Client: The target is the DNA-binding transcriptional regulator BolA from Rhodospirillales, possibly just one domain of it: MQVRKSLEKKLKNAFQPTWFQVLNESNMHNVPPNSESHFKVIVVSAAFNKKSRIERHQMINAILKEELEGSIHALSIQAHTIEEWSQRSGKIIGSPNCVGK

The starting nanobody is: QVQLVESGGGLVQPGGSLRLSCAASGSDFSTTTKGWYRQAPGKQRELVAHIGVFGVALYADSVKGRFTISRDNAKNTVYLQMNSLKPEDTAVYYCNESSNFDPSTLTVGDDEDSSWGQGTQVTVSS

Co-folded model of the target and the binder:
Amino acid sequence: MQVRKSLEKKLKNAFQPTWFQVLNESNMHNVPPNSESHFKVIVVSAAFNKKSRIERHQMINAILKEELEGSIHALSIQAHTIEEWSQRSGKIIGSPNCVGK
Amino acid sequence: QVQLVESGGGLVQPGGSLRLSCAASGSDFSTTTKGWYRQAPGKQRELVAHIGVFGVALYADSVKGRFTISRDNAKNTVYLQMNSLKPEDTAVYYCNESSNFDPSTLTVGDDEDSSWGQGTQVTVSS
């Protein structure tokens, strides 16, 4: 089953994120081993500029509609603009995980 | 099922402008990404510009500042405004619709996730 890969493909395609992460959190729940039912997504994208938190969640839910109607029982969403992400931690998170300390 | 029809190509002098159009039918236009690719004789097809579902545009370095991609969901049409054209922009330009674009490599996935138009020739010559 490739639910995580499907989420990654759809998020990359739709949002052109500068950084994103898809985490399978199913093992934190009482579900069978190797389940793909609980996910957290973190998406950093210019697509969220001037969008409310509700609008951003609606955008992600719309892109992931098929998975949410199917195999995913729970989805936690963190949707950030590039500016918000930079200000949140003072770090660049992604391919380079180093920010000057 | 999906049909993409390019128009607006032609012969233009260096420094000139062209606007390419790509009309889509048979697809859910608002839920797919769009792109323009080009292929010059003897070269591999390369990305020119890409526009996501939510309007975020990406450009090849060679065209940044000269080309602008846009989409009009009401008309099911994607555009490429090409300014300050150079002889090296000469190529066949292809419209693309995809559900599998990779922004880290600027590529689309296998043809099963993508649709292509027939292409329109752009020739930049004095």

How does it sit?

Consultant: Every structure and binding effect here is computed, not measured, and numbering runs sequentially along each chain. The nanobody's CDR2 rests Phe54 against the target's Ala14, Phe15, Met59 and Ile63, while its His50 and Leu58 meet target Gln16. Thr33 in CDR1 hydrogen-bonds to target Asn13, and CDR3 lies along the target's Lys9, Lys12, Asn13 and Gln16.

Client: What does replacing the nanobody's glycine 109 with glutamate do in CDR3?

Consultant: Predicted affinity is about the same, so the starting design remains the current lead. Neither side chain option gives this position a steady target contact.

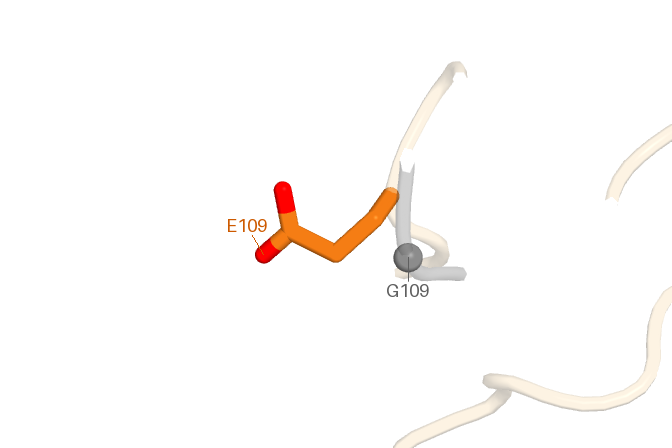
Glycine 109 to glutamate, with no target residue near enough to draw; close-ups show old side chains gray, new ones orange and target residues blue. In every panel, a dashed line is a polar contact in that particular model; a bond that most other predictions lack is treated as absent in the text.

Client: And threonine 33 to asparagine in CDR1?

Consultant: The modelled interface improves, making this the current lead. Threonine already hydrogen-bonds to target Asn13, but the longer amide also reaches that residue's backbone. This probably helps offset the hydrogen bond that the nanobody's His50 loses with target Gln16.

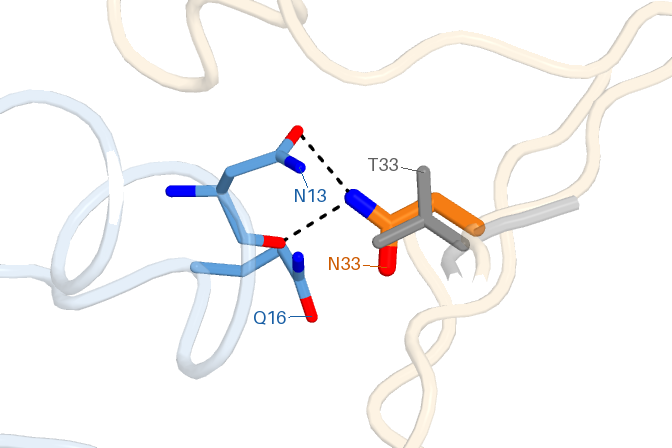
Threonine 33 to asparagine, with target Asn13 and Gln16.

Client: What about phenylalanine 54 to proline in CDR2?

Consultant: That candidate is predicted to bind far worse and is dropped. Phenylalanine covers the target's hydrophobic patch of Ala14, Phe15, Ala47, Met59 and Ile63. Proline, shorter and rigid, probably cannot, and no reliable binding arrangement emerges.

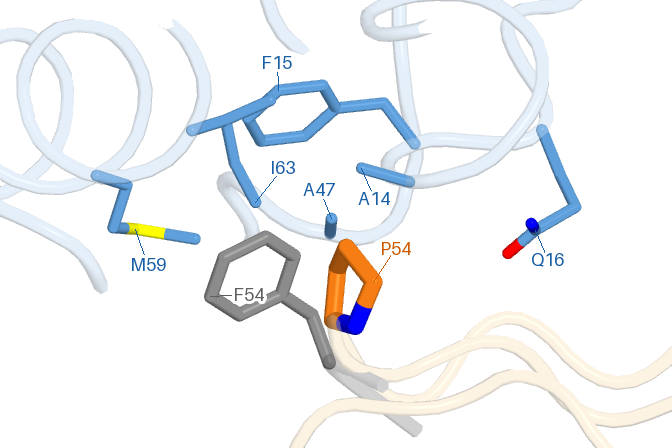
Phenylalanine 54 to proline, laid onto the earlier pose, with target Ala14, Phe15, Met59 and Ile63.

Client: Serine 99 to lysine in CDR3?

Consultant: Predicted affinity is higher, and Lys99 joins the current lead. Both residues hydrogen-bond to target Asn13 through the backbone, so the contacts do not explain the gain.

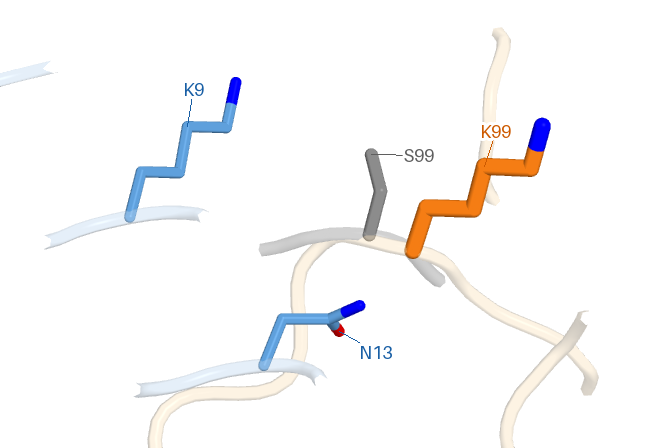
Serine 99 to lysine, with target Lys9 and Asn13.

Client: Suppose serine 98 to proline and glycine 109 to glutamate come together in CDR3?

Consultant: The modelled interface improves, and both carry forward. Ser98 only grazes target Asn13, and proline makes no steady contact. However, the nanobody's Glu109 now forms a salt bridge with target Lys12, and its Asp110 with target Lys9, while its residues 99 and 100 lose backbone hydrogen bonds to Asn13. Proline may reshape the loop so that acids meet lysines. Still, it is never tried alone, and glutamate's neutral result comes from an earlier background, so neither earns sole credit.

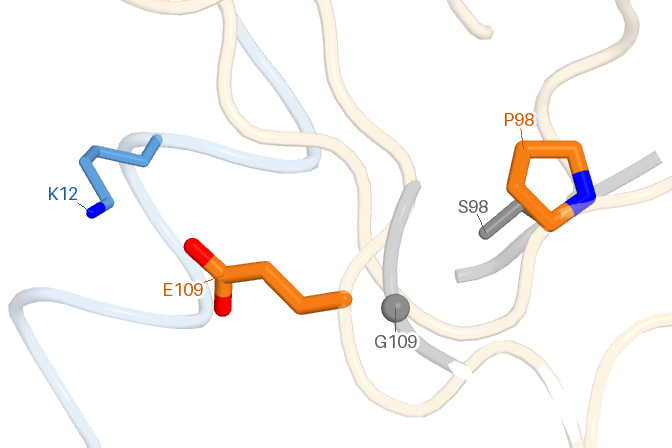
Glycine 109 to glutamate and serine 98 to proline, with target Lys12.

Client: How does aspartate 102 to valine fare in CDR3?

Consultant: Predicted affinity is much lower, so aspartate stays. Uncharged valine cannot replace its salt bridge to target Lys12, and the nanobody's Asp110 also loses its bridge to Lys9. Charge pairing appears important here.

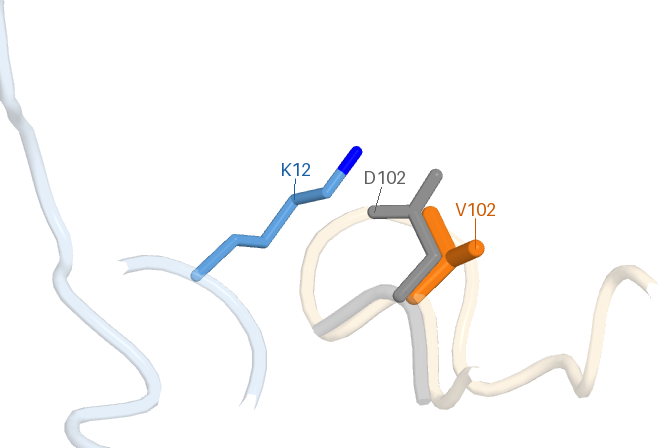
Aspartate 102 to valine, with target Lys12.

Client: Asparagine 33 to tyrosine in CDR1, with valine 53 to isoleucine in CDR2?

Consultant: The pair is predicted to bind far worse, and neither is kept. In the current lead, Asn33 hydrogen-bonds to target Asn13 and Val53 brushes target Ala14. The candidate has no dependable placement. Tyrosine may crowd a snug polar site, but the replacements cannot be judged separately.

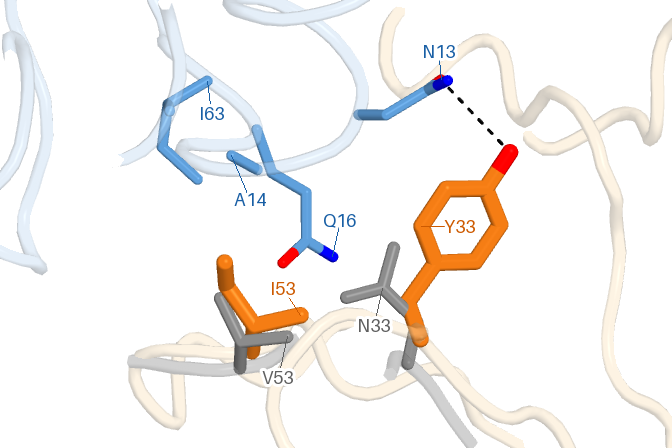
Asparagine 33 to tyrosine and valine 53 to isoleucine, with target Asn13 and Ala14.

Client: Phenylalanine 54 to glycine?

Consultant: The modelled interface deteriorates sharply, so Phe54 remains. Glycine has no side chain to cover the target's hydrophobic patch, and the docking becomes uncertain. Together with proline, this suggests that the patch needs nonpolar bulk.

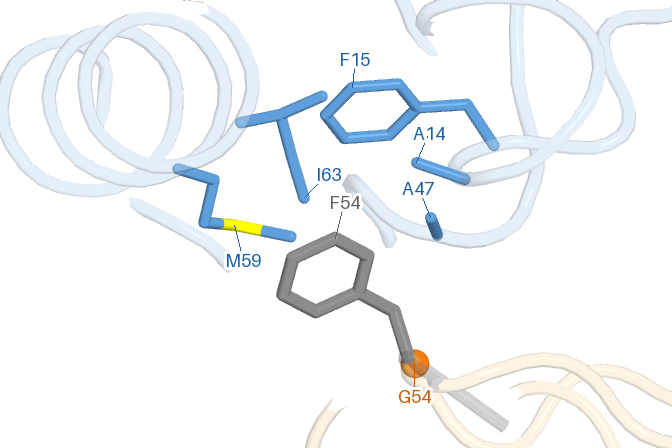
Phenylalanine 54 to glycine, laid onto the earlier pose, with target Ala14, Phe15, Ala47, Met59 and Ile63.

Client: And phenylalanine 101 to glycine in CDR3?

Consultant: This is predicted to bind worse and is set aside. The backbone hydrogen bond to target Asn13 fades to a glancing touch, and the nanobody's Asn100 and Asp110 lose hold of target Lys9. Glycine's flexibility may loosen the loop.

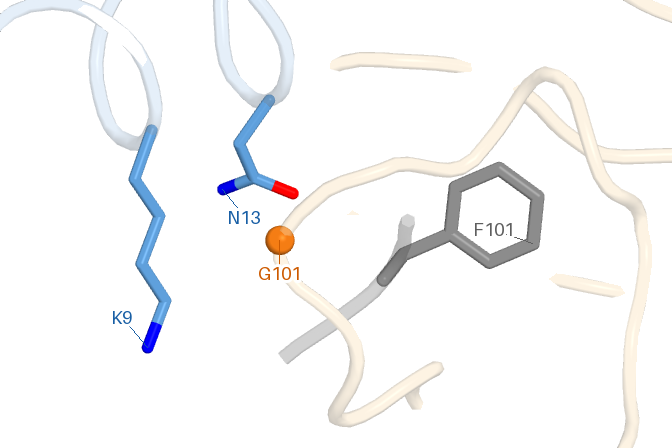
Phenylalanine 101 to glycine, with the old binder laid onto the new pose beside target Lys9 and Asn13.

Client: What if lysine 99 goes back to serine?

Consultant: Predicted affinity is lower, so lysine stays. It hardly meets target Asn13, and serine has no steady contact, but the bridge from the nanobody's Asp110 to target Lys9 disappears. Lysine may help indirectly by shaping CDR3.

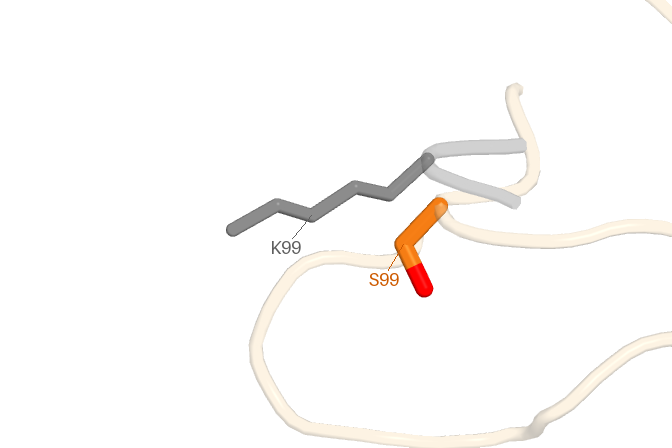
Lysine 99 to serine, with no target residue near enough to draw.

Client: Lysine 34 to histidine in CDR1, plus proline 103 to valine in CDR3?

Consultant: The modelled interface deteriorates greatly, and both are discarded. Position 34 has no steady target contact either way. Proline nestles against target Lys12 and Gln16, which valine only skims. Despite small gains in CDR2, the nanobody's Asn33, Phe54 and Asp110 lose contacts. Proline's rigidity may matter, though either replacement could be responsible.

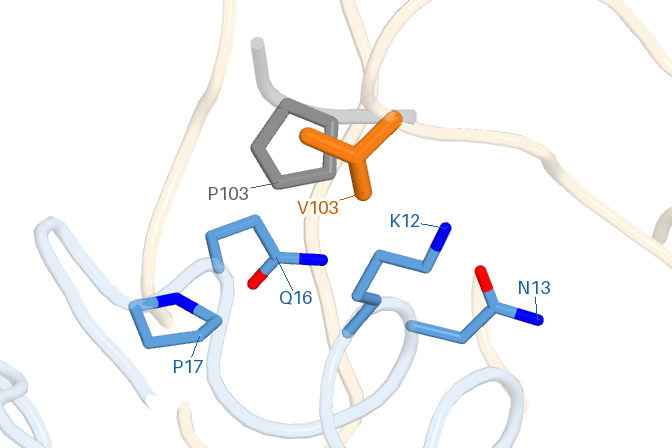
Proline 103 to valine, with target Lys12, Asn13, Gln16 and Pro17.

Client: Asparagine 100 to tyrosine in CDR3?

Consultant: This candidate is predicted to bind better and becomes the current lead. Asparagine lies against target Lys9, whereas tyrosine spans both Lys9 and Asn13. Its broad, uncharged ring plausibly suits the lysine's hydrocarbon stem.

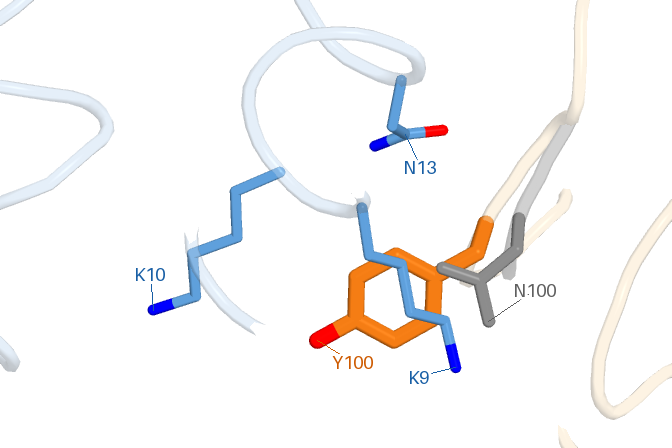
Asparagine 100 to tyrosine, with target Lys9, Lys10 and Asn13.

Client: Phenylalanine 101 to tryptophan?

Consultant: Predicted affinity is far lower, so Phe101 stays. The backbone hydrogen bond to target Asn13 survives, but the nanobody's His50 loses contact with target Gln16. The larger ring may disturb its neighbours, although the contacts hardly explain so large a drop.

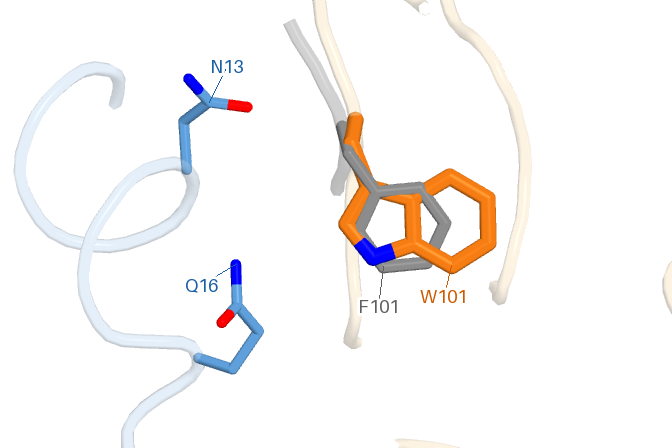
Phenylalanine 101 to tryptophan, with target Asn13 and Gln16.

Client: Leucine 58 to isoleucine in CDR2?

Consultant: The modelled interface is essentially unchanged, and leucine is retained. These similarly sized nonpolar side chains both rest against target Gln16.

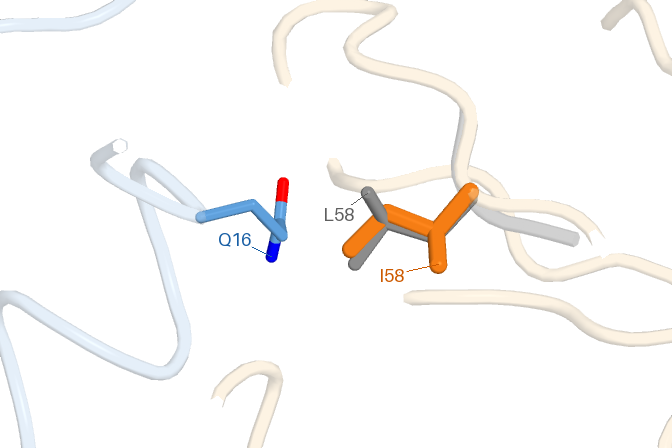
Leucine 58 to isoleucine, with target Gln16.

Client: Tyrosine 100 to lysine?

Consultant: It is predicted to bind much worse, so tyrosine stays. The ring's contacts with target Lys9 and Asn13 give way to a positive charge beside Lys9, probably causing repulsion. The nanobody's Asp102 also loses its bridge to target Lys12.

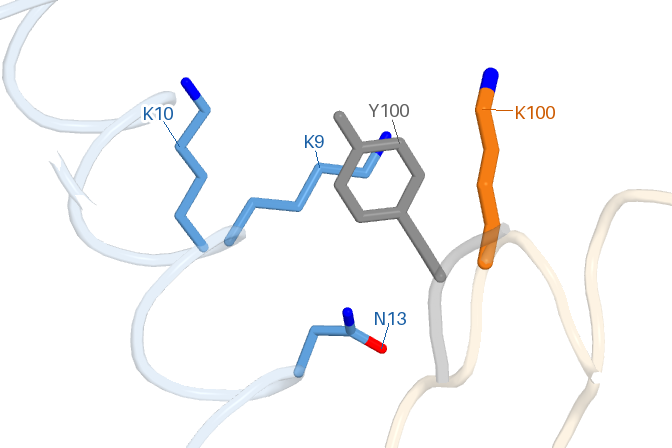
Tyrosine 100 to lysine, with target Lys9, Lys10 and Asn13.

Client: Valine 108 to proline in CDR3?

Consultant: Predicted affinity holds about level, and valine remains. Neither residue steadily touches the target.

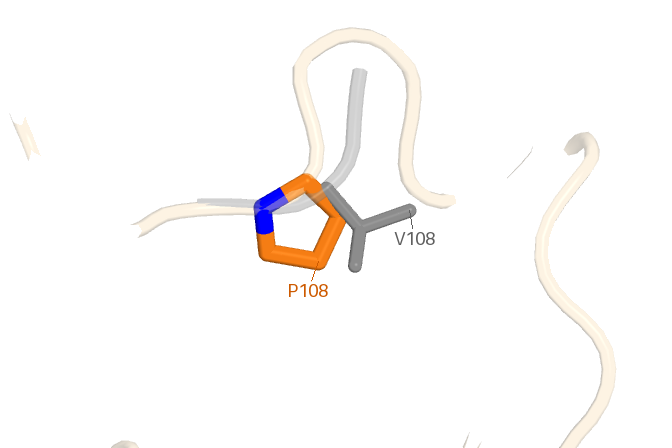
Valine 108 to proline, with no target residue near enough to draw.

Client: Which design comes out best overall?

Consultant: The one carrying Asn33, Pro98, Lys99, Tyr100 and Glu109. It is predicted to bind far better than the start, with moderate confidence in its interface. Its sequence is: QVQLVESGGGLVQPGGSLRLSCAASGSDFSTTNKGWYRQAPGKQRELVAHIGVFGVALYADSVKGRFTISRDNAKNTVYLQMNSLKPEDTAVYYCNEPKYFDPSTLTVEDDEDSSWGQGTQVTVSS

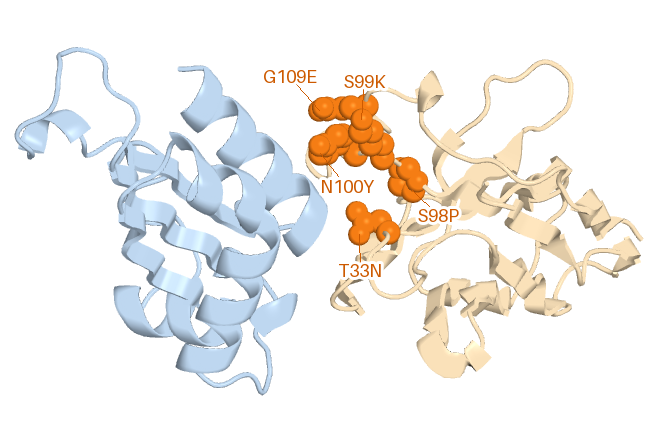
The final complex, with the target pale blue, the nanobody pale orange and side chains that differ from the start as orange spheres.

Client: So what does this target want from a binder?

Consultant: The predictions favor a large hydrophobic side chain, phenylalanine, at binder position 54, covering the patch around target Phe15, Met59 and Ile63. Target Asn13 suits hydrogen bonds from the binder's Asn33 and the backbone of its Phe101. The target's lysines suit acids: in the final model, binder Asp102 pairs with Lys12, and Glu109 and Asp110 both pair with Lys9. Binder Tyr100 adds an aromatic surface against Lys9 and Asn13, while His50, Val56, Leu58 and Pro103 surround target Gln16. The binder's Lys99, and possibly Pro98, seem to help indirectly.

The predictions disfavor shrinking binder position 54, putting glycine or tryptophan at 101, removing the acid at 102, or placing a positive charge at 100 beside target Lys9.